# Fitting a minibinder to a helix of methyltransferase H

A helix with greasy side chains at one end, basic ones at the other and an acid in between asks a binder for several kinds of chemistry at once. That was the problem posed by this site on ribosomal RNA large subunit methyltransferase H from an Acidobacteriota bacterium. All structures and binding outcomes here are computer predictions, not measurements.

Target: MTYPITLIAFGKSKQTAHRELMEHYQTLLKRYIRLTLHELPESKQEGLMGLADEATRLRKLLKPQDSLILLSEAGPVMTSHDFAESLSTQLNRGTSLVFAVGSSHGWDQQLKQDAAQLLSLSPMTFPHDLARILFCEQLYRAFSILHGSPYHK

Starting binder: DDDEEPLSEENRRIIRRVVEKYGFELLQAYLLKDYDLWNIFFKDRRGRLFNLVLDVDERTRRVLENPYVYNLEGEYSERAERAGEEVARALRGR

Co-folded model of the target and the binder:
Amino acid sequence: MTYPITLIAFGKSKQTAHRELMEHYQTLLKRYIRLTLHELPESKQEGLMGLADEATRLRKLLKPQDSLILLSEAGPVMTSHDFAESLSTQLNRGTSLVFAVGSSHGWDQQLKQDAAQLLSLSPMTFPHDLARILFCEQLYRAFSILHGSPYHK
Amino acid sequence: DDDEEPLSEENRRIIRRVVEKYGFELLQAYLLKDYDLWNIFFKDRRGRLFNLVLDVDERTRRVLENPYVYNLEGEYSERAERAGEEVARALRGR
């Protein structure tokens, strides 16, 4: 049995190496989940209007039962084990998980307030291309922990 | 790449007239082509930004739901909400 998980990412990967890494982790994840990836364009609007435009596009993809988790440096960091446990708890309750990786400009303020969670991958800053790859790698690592795979050591 | 589309001049004029009645200035108004919504930005006299979102029917372009008004700088405005409601009413009968 595989869990459906959605990932929404703003901005397209332009480098072949980044696309290949993304595909690699998507393939590894297939043994644990059915990942749906939505790549949305970054807004042409500037400043706060650009963030609001991106928030509007993201909201349109959400269903009422979806639990939105925004990747944000403002969110708490977790160990790999803590992330795995959090995923297990939410999935066992039947939570519909939607993760989002923002543009280089961050997130709309109201969207951050309305999200179910904020999550930080690291106190360090990563470009959005790398952030989505790192998220998928950490997601794979979390499921490896839950299933006793030796990938995490 | 370009998923924005200008609203008709008639619709833009209606939106401008209503937001100006409530003391706002229209900044942007456009269709998000793949999302079936109109995205509208306006500001008050102090420069505070607001975002009005209108869901519309794919085929008829009729407003489907009550409007959503977001305060981009966090400050609630009842006047902005009323403007959004009147914009929706003015457009719904079209």

The 94-residue binder laid a four-stranded sheet and its loops against the helix. Each trial edited the best design so far, called the parent. Residues belong to the binder unless marked as the target's.

## The sheet against the helix

Trial 1 changed L to V at position 37 and E to N at position 73. L37 had rested on target T56, and E73 on target L48. These edits raised predicted binding, and both were carried forward. V37 now met target K60, N73 stayed on target L48 and N51 reached target A52, although E4 lost its hydrogen bond to target Q45. The sheet may have settled more comfortably, but neither edit could be credited alone.

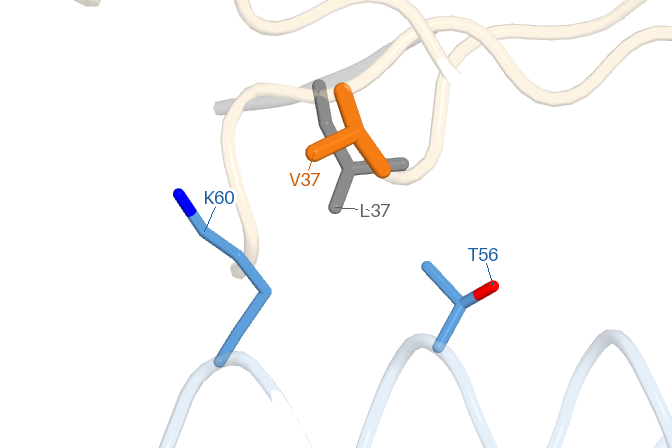
L to V at position 37 beside target T56 and K60, with the old side chain gray, the new one orange and target residues blue. The close-ups each come from a single predicted structure, whose polar contacts are dashed; the text follows the consensus of the predictions, so the two can differ.

Trial 2 changed D to E at position 1, which had no lasting contact, and N to E at position 51, which touched target A52. The prediction: a far worse binder, which the model could not place reliably. An acid at position 51 may have been repelled by target D53.

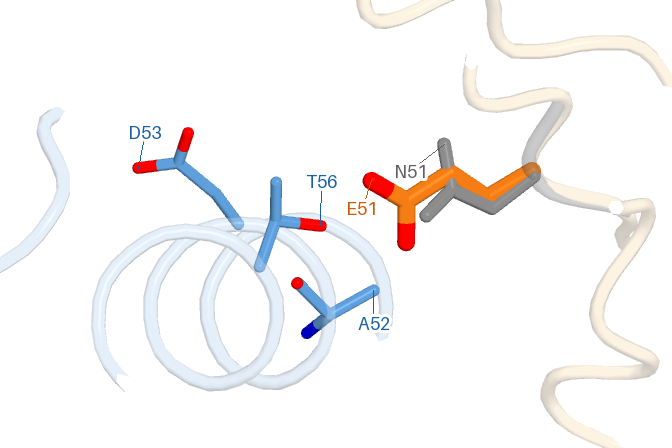
N to E at position 51, overlaid on the parent's pose, with target A52, D53 and T56.

Trial 3 changed N to I at position 39 and F to I at position 41. N39 had hydrogen-bonded to target D53, while F41 covered target M49 and A52. With these edits, the binder plausibly bound far worse, and its position became uncertain. Isoleucine offers neither an amide nor a broad ring, so either loss could have mattered.

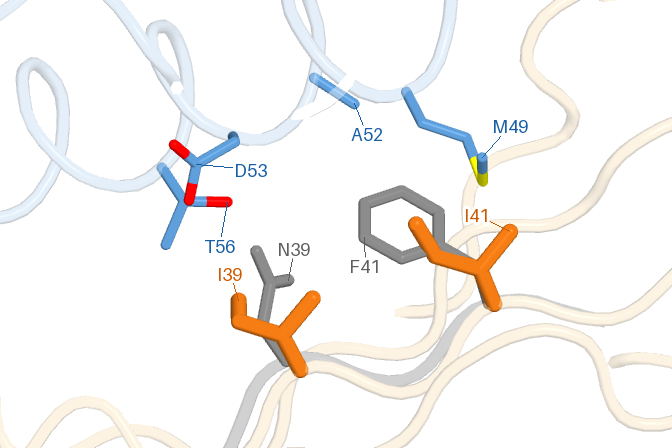
N to I at position 39 and F to I at position 41, overlaid on the parent's pose, with target M49, A52 and D53.

## Around the target's basic patch

Trial 4 changed D to L at position 3, Y to E at position 35 and N to D at position 51. D3 had formed a salt bridge with target R57, Y35 lay against target R57 and K60, and N51 touched target A52. The modelled interface was far less stable, with no dependable arrangement. Losing both a charge pair and an aromatic surface may have been costly, as may adding an acid near target D53.

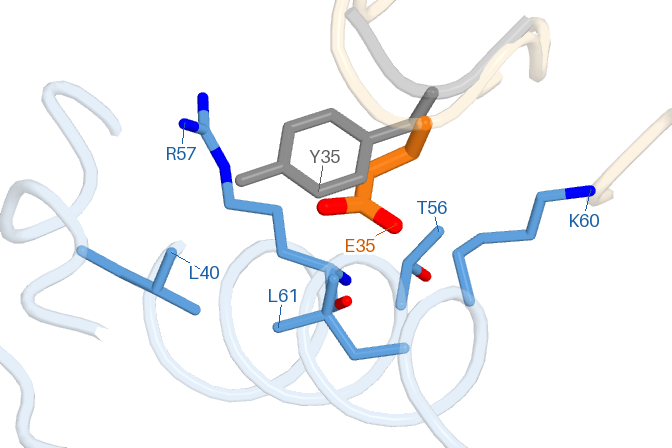
Y to E at position 35, overlaid on the parent's pose, with target L40, R57, K60 and L61.

Trial 5 changed L to N at position 32 and Y to F at position 35, both of which had leaned on target R57. Per the model, the pair probably impaired recognition. N32 only grazed target D53 and R57, and Y70 lost target Q110, although F35 added target L40 and V37 added target T56. Losing leucine's cover over the arginine's hydrocarbon stem was a likely cost.

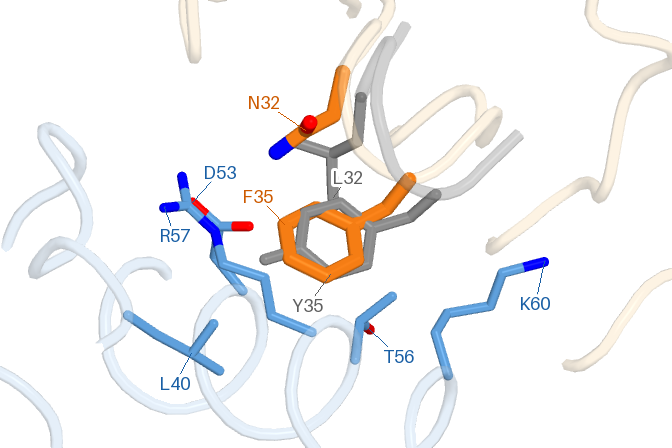
L to N at position 32 and Y to F at position 35, with target L40, D53, R57 and K60.

Trial 6 changed Y to Q at position 30, L to K at position 32 and L to M at position 72. Y30 had touched target Q45 and hydrogen-bonded to target D53, L32 met target R57, and L72 covered target L48 and A52. Predicted binding fell sharply, and no clear placement emerged. A lysine beside an arginine and the missing tyrosine were both suspects.

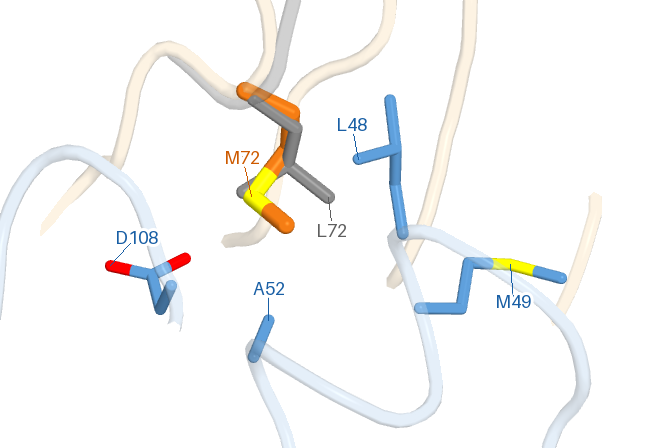
L to M at position 72, overlaid on the parent's pose, with target L48, M49 and A52.

Trial 7 changed D to S at position 1, which had no regular partner, and Y to F at position 35, against target R57 and K60. The prediction: essentially no change in binding, so the parent stayed. F35 kept both contacts and added target L61, suggesting that the tyrosine hydroxyl was dispensable.

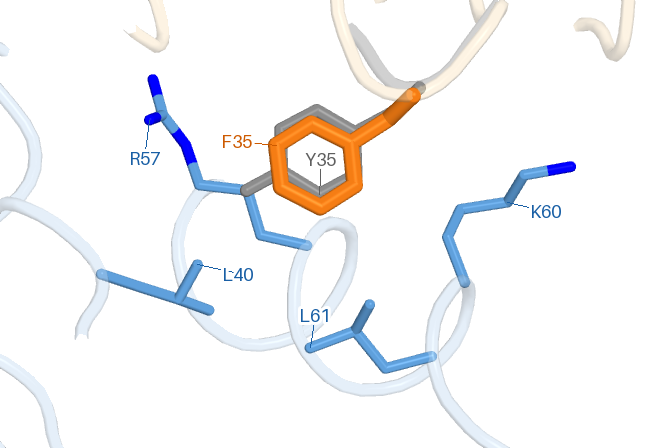
Y to F at position 35, with target L40, R57, K60 and L61.

Trial 8 changed L to K at position 27, V to D at position 37 and D to Q at position 55. L27 had brushed target M49, V37 touched target K60, and D55 formed a salt bridge with that lysine. This variant was expected to bind far worse and could not be positioned with confidence. Breaking the bridge while charging two nonpolar positions probably asked too much.

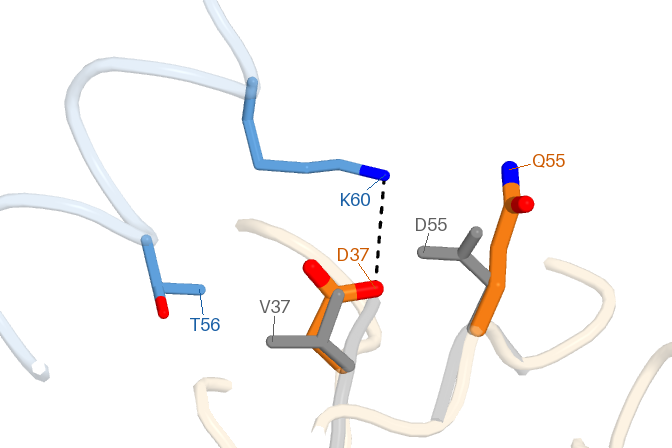
V to D at position 37 and D to Q at position 55, with target T56 and K60.

## The sheet's edges and loops

Trial 9 changed Y to R at position 30, Y to F at position 70 and N to D at position 73. Their target partners had been Q45 and D53 for Y30, R59 and Q110 for Y70, and L48 for N73. The computed interface was less stable. F70 kept its partners and Q28 gained a hydrogen bond to target Q45, but R30 disengaged and D73 only skimmed target L48. Those losses probably outweighed the new bond.

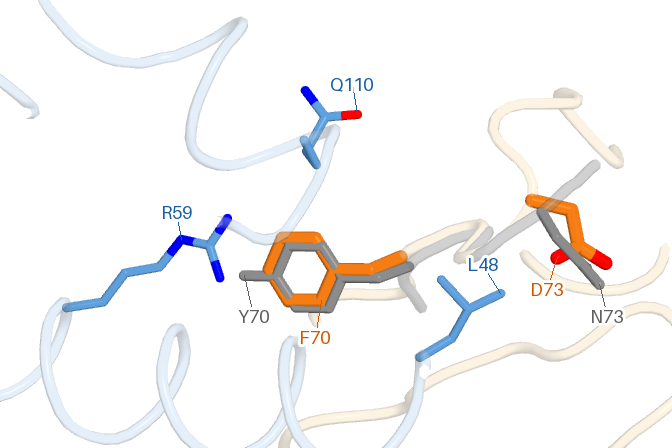
Y to F at position 70 and N to D at position 73, with target L48, R59 and Q110.

Trial 10 changed K to P at position 33, Y to F at position 35 and K to Q at position 43. Only Y35 had consistently touched the target, at its R57 and K60. Per the model, recognition probably improved, and this became the parent. F35 contacted target L40, R57, K60 and L61, E4 regained its bond to target Q45, and Q28 met target M49. Since F35 had brought no gain in trial 7, a stiffer loop or less positive charge facing a basic site may have contributed.

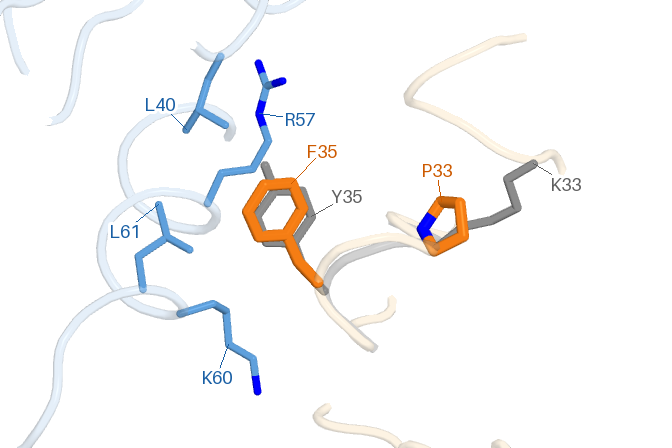
K to P at position 33 and Y to F at position 35, with target L40, R57, K60 and L61.

## The acidic tail, the nonpolar patch and the periphery

Trial 11 changed E to R at position 4 and L to Q at position 49. E4 had touched target K44 and bonded to target Q45, despite sitting near the target's acidic D53. L49 had rested on target L48. The edits greatly lowered predicted binding and left the placement unresolved. Repulsion from target K44, a lost leucine pairing or both could explain it.

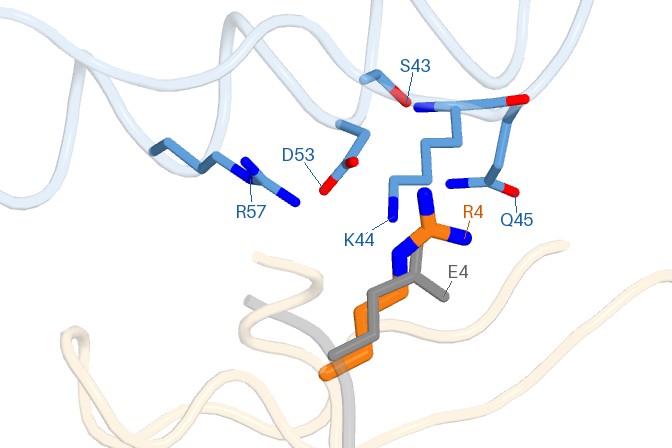
E to R at position 4, with target K44, Q45, D53 and R57.

Trial 12 changed D to S at position 1, R to N at position 48 and G to L at position 74, none previously in sustained contact. The prediction: a much worse binder. It shifted, with L74 grazing target Q113, while D3 lost target R57 and Q28 lost target Q45 and M49. The loop may have needed glycine's backbone freedom.

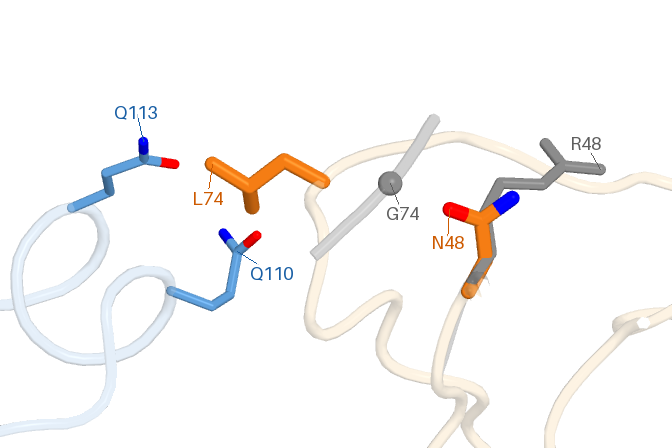
R to N at position 48 and G to L at position 74, with target Q110 and Q113.

Trial 13 changed D to S at position 1 and R to E at position 45, both without regular target partners. The binder plausibly bound about the same in the model, and the edits were not kept. S1 brushed target K44 and E45 stayed free, so little seemed to depend on either.

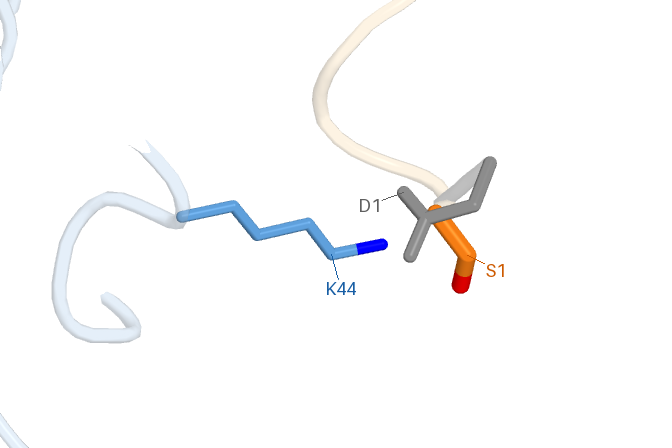
D to S at position 1, with target K44.

Trial 14 changed D to L at position 2, E to R at position 4 and L to A at position 32. D2 had skimmed target K44, E4 engaged target K44 and Q45, and L32 covered target R57. The predicted interface was much less stable. None of the new residues held a contact, D3 lost its bridge to target R57, and Q28 and Y30 left target Q45. A less acidic tail and a smaller side chain at position 32 could both have loosened this edge.

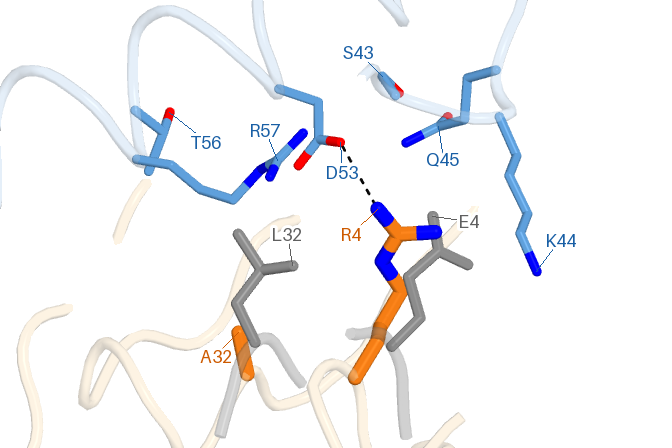
E to R at position 4 and L to A at position 32, with target K44, Q45 and R57.

Trial 15 changed E to W at position 4, next to target K44 and Q45, and F to V at position 41, over target M49 and A52. Modelled recognition was severely impaired, with no convincing fit. As in trial 3, a smaller branched residue may have covered too little, though the tail edit could also have been responsible.

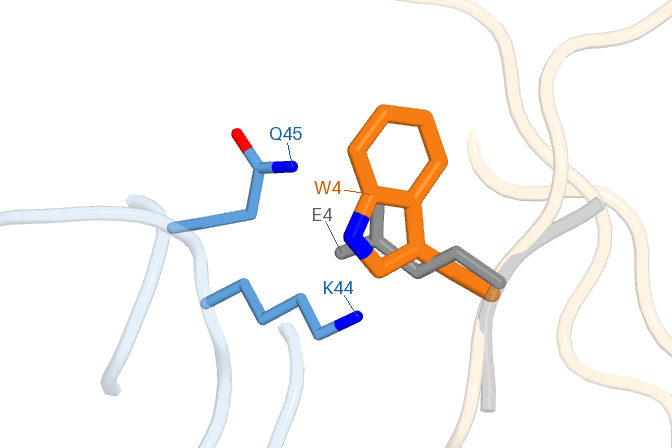
E to W at position 4, overlaid on the parent's pose, with target K44 and Q45.

Trial 16 changed R to G at position 61 and Y to R at position 68, neither a regular contact. Predicted binding held about steady, and the parent remained. The replacements did not engage the target either, which likely explained the tolerance.

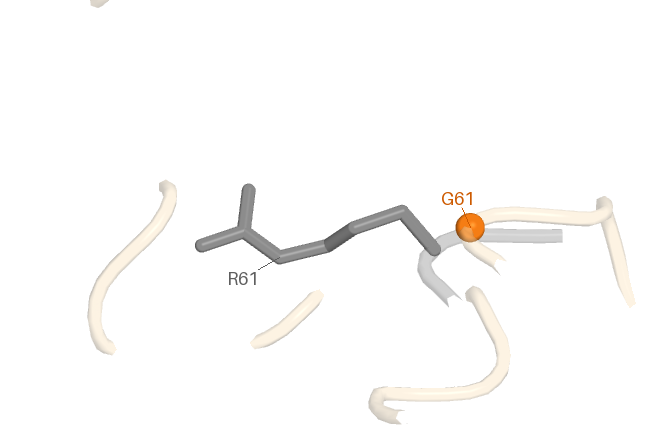
R to G at position 61, with no target residue close enough to draw.

Trial 17 changed R to N at position 48 and G to L at position 74, both lacking stable contacts, this time leaving position 1 alone. The prediction: a far worse binder, so this pair sufficed for the damage. L74 lightly touched target Q109, and N73 lost target L48. That fitted a distorted loop, but the two edits were never separated.

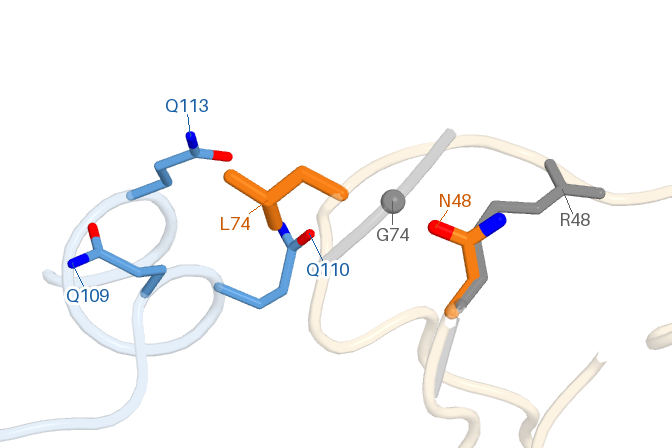
R to N at position 48 and G to L at position 74, with the parent overlaid on the new pose beside target Q109, Q110 and Q113.

Trial 18 changed L to Q at position 49, against target L48, and A to N at position 88, a helix position with no steady partner. The variant was expected to bind far worse. Q49 only brushed target L48 and M49. Together with trial 11, this pointed to a need for nonpolar packing there, although N88 might also have unsettled the binder's helix.

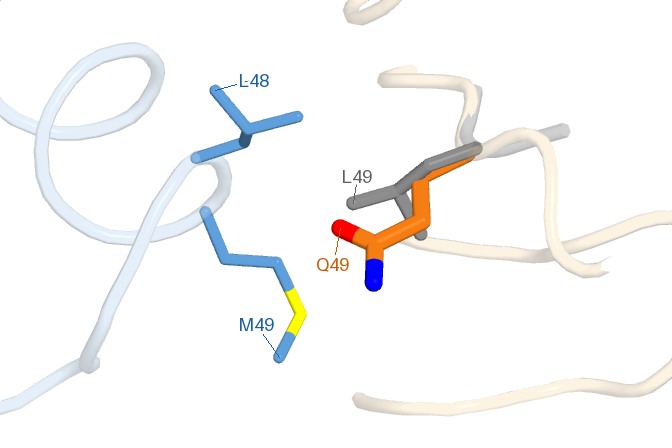
L to Q at position 49, with target L48 and M49.

## The whole interface

The best design came from trial 10 and was predicted to bind far better than the start. It carried V37 and N73 from trial 1, plus P33, F35 and Q43.

Final binder: DDDEEPLSEENRRIIRRVVEKYGFELLQAYLLPDFDVWNIFFQDRRGRLFNLVLDVDERTRRVLENPYVYNLNGEYSERAERAGEEVARALRGR

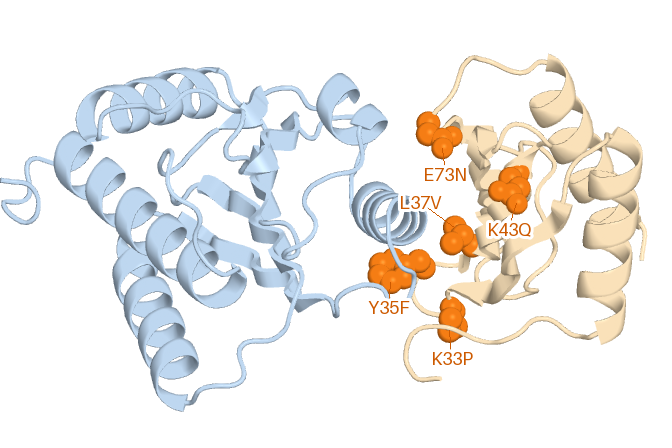
The final complex, with the target pale blue, the binder pale orange and side chains that differ from the start as orange spheres.

The predictions favored matching each stretch of the target's helix. Its nonpolar L48, M49 and A52 took hydrophobic cover from binder F41, L49 and L72. Its D53 took hydrogen bonds from binder Y30 and N39. Its R57 and K60 suited two kinds of partner: L32, F35 and V37 for packing, and the acids D3 and D55 for their charges. At the rim, E4 met target K44 and Q45, and an aromatic ring at position 70 lay on target R59.

Because edits came in groups, the warnings are inferences. The predictions favored keeping the tail acidic at positions 3 and 4 and leaving the binder's R48 and G74 pair intact. They disfavored acids at position 51, smaller side chains at position 41, and polar replacements for the leucines at positions 32 and 49.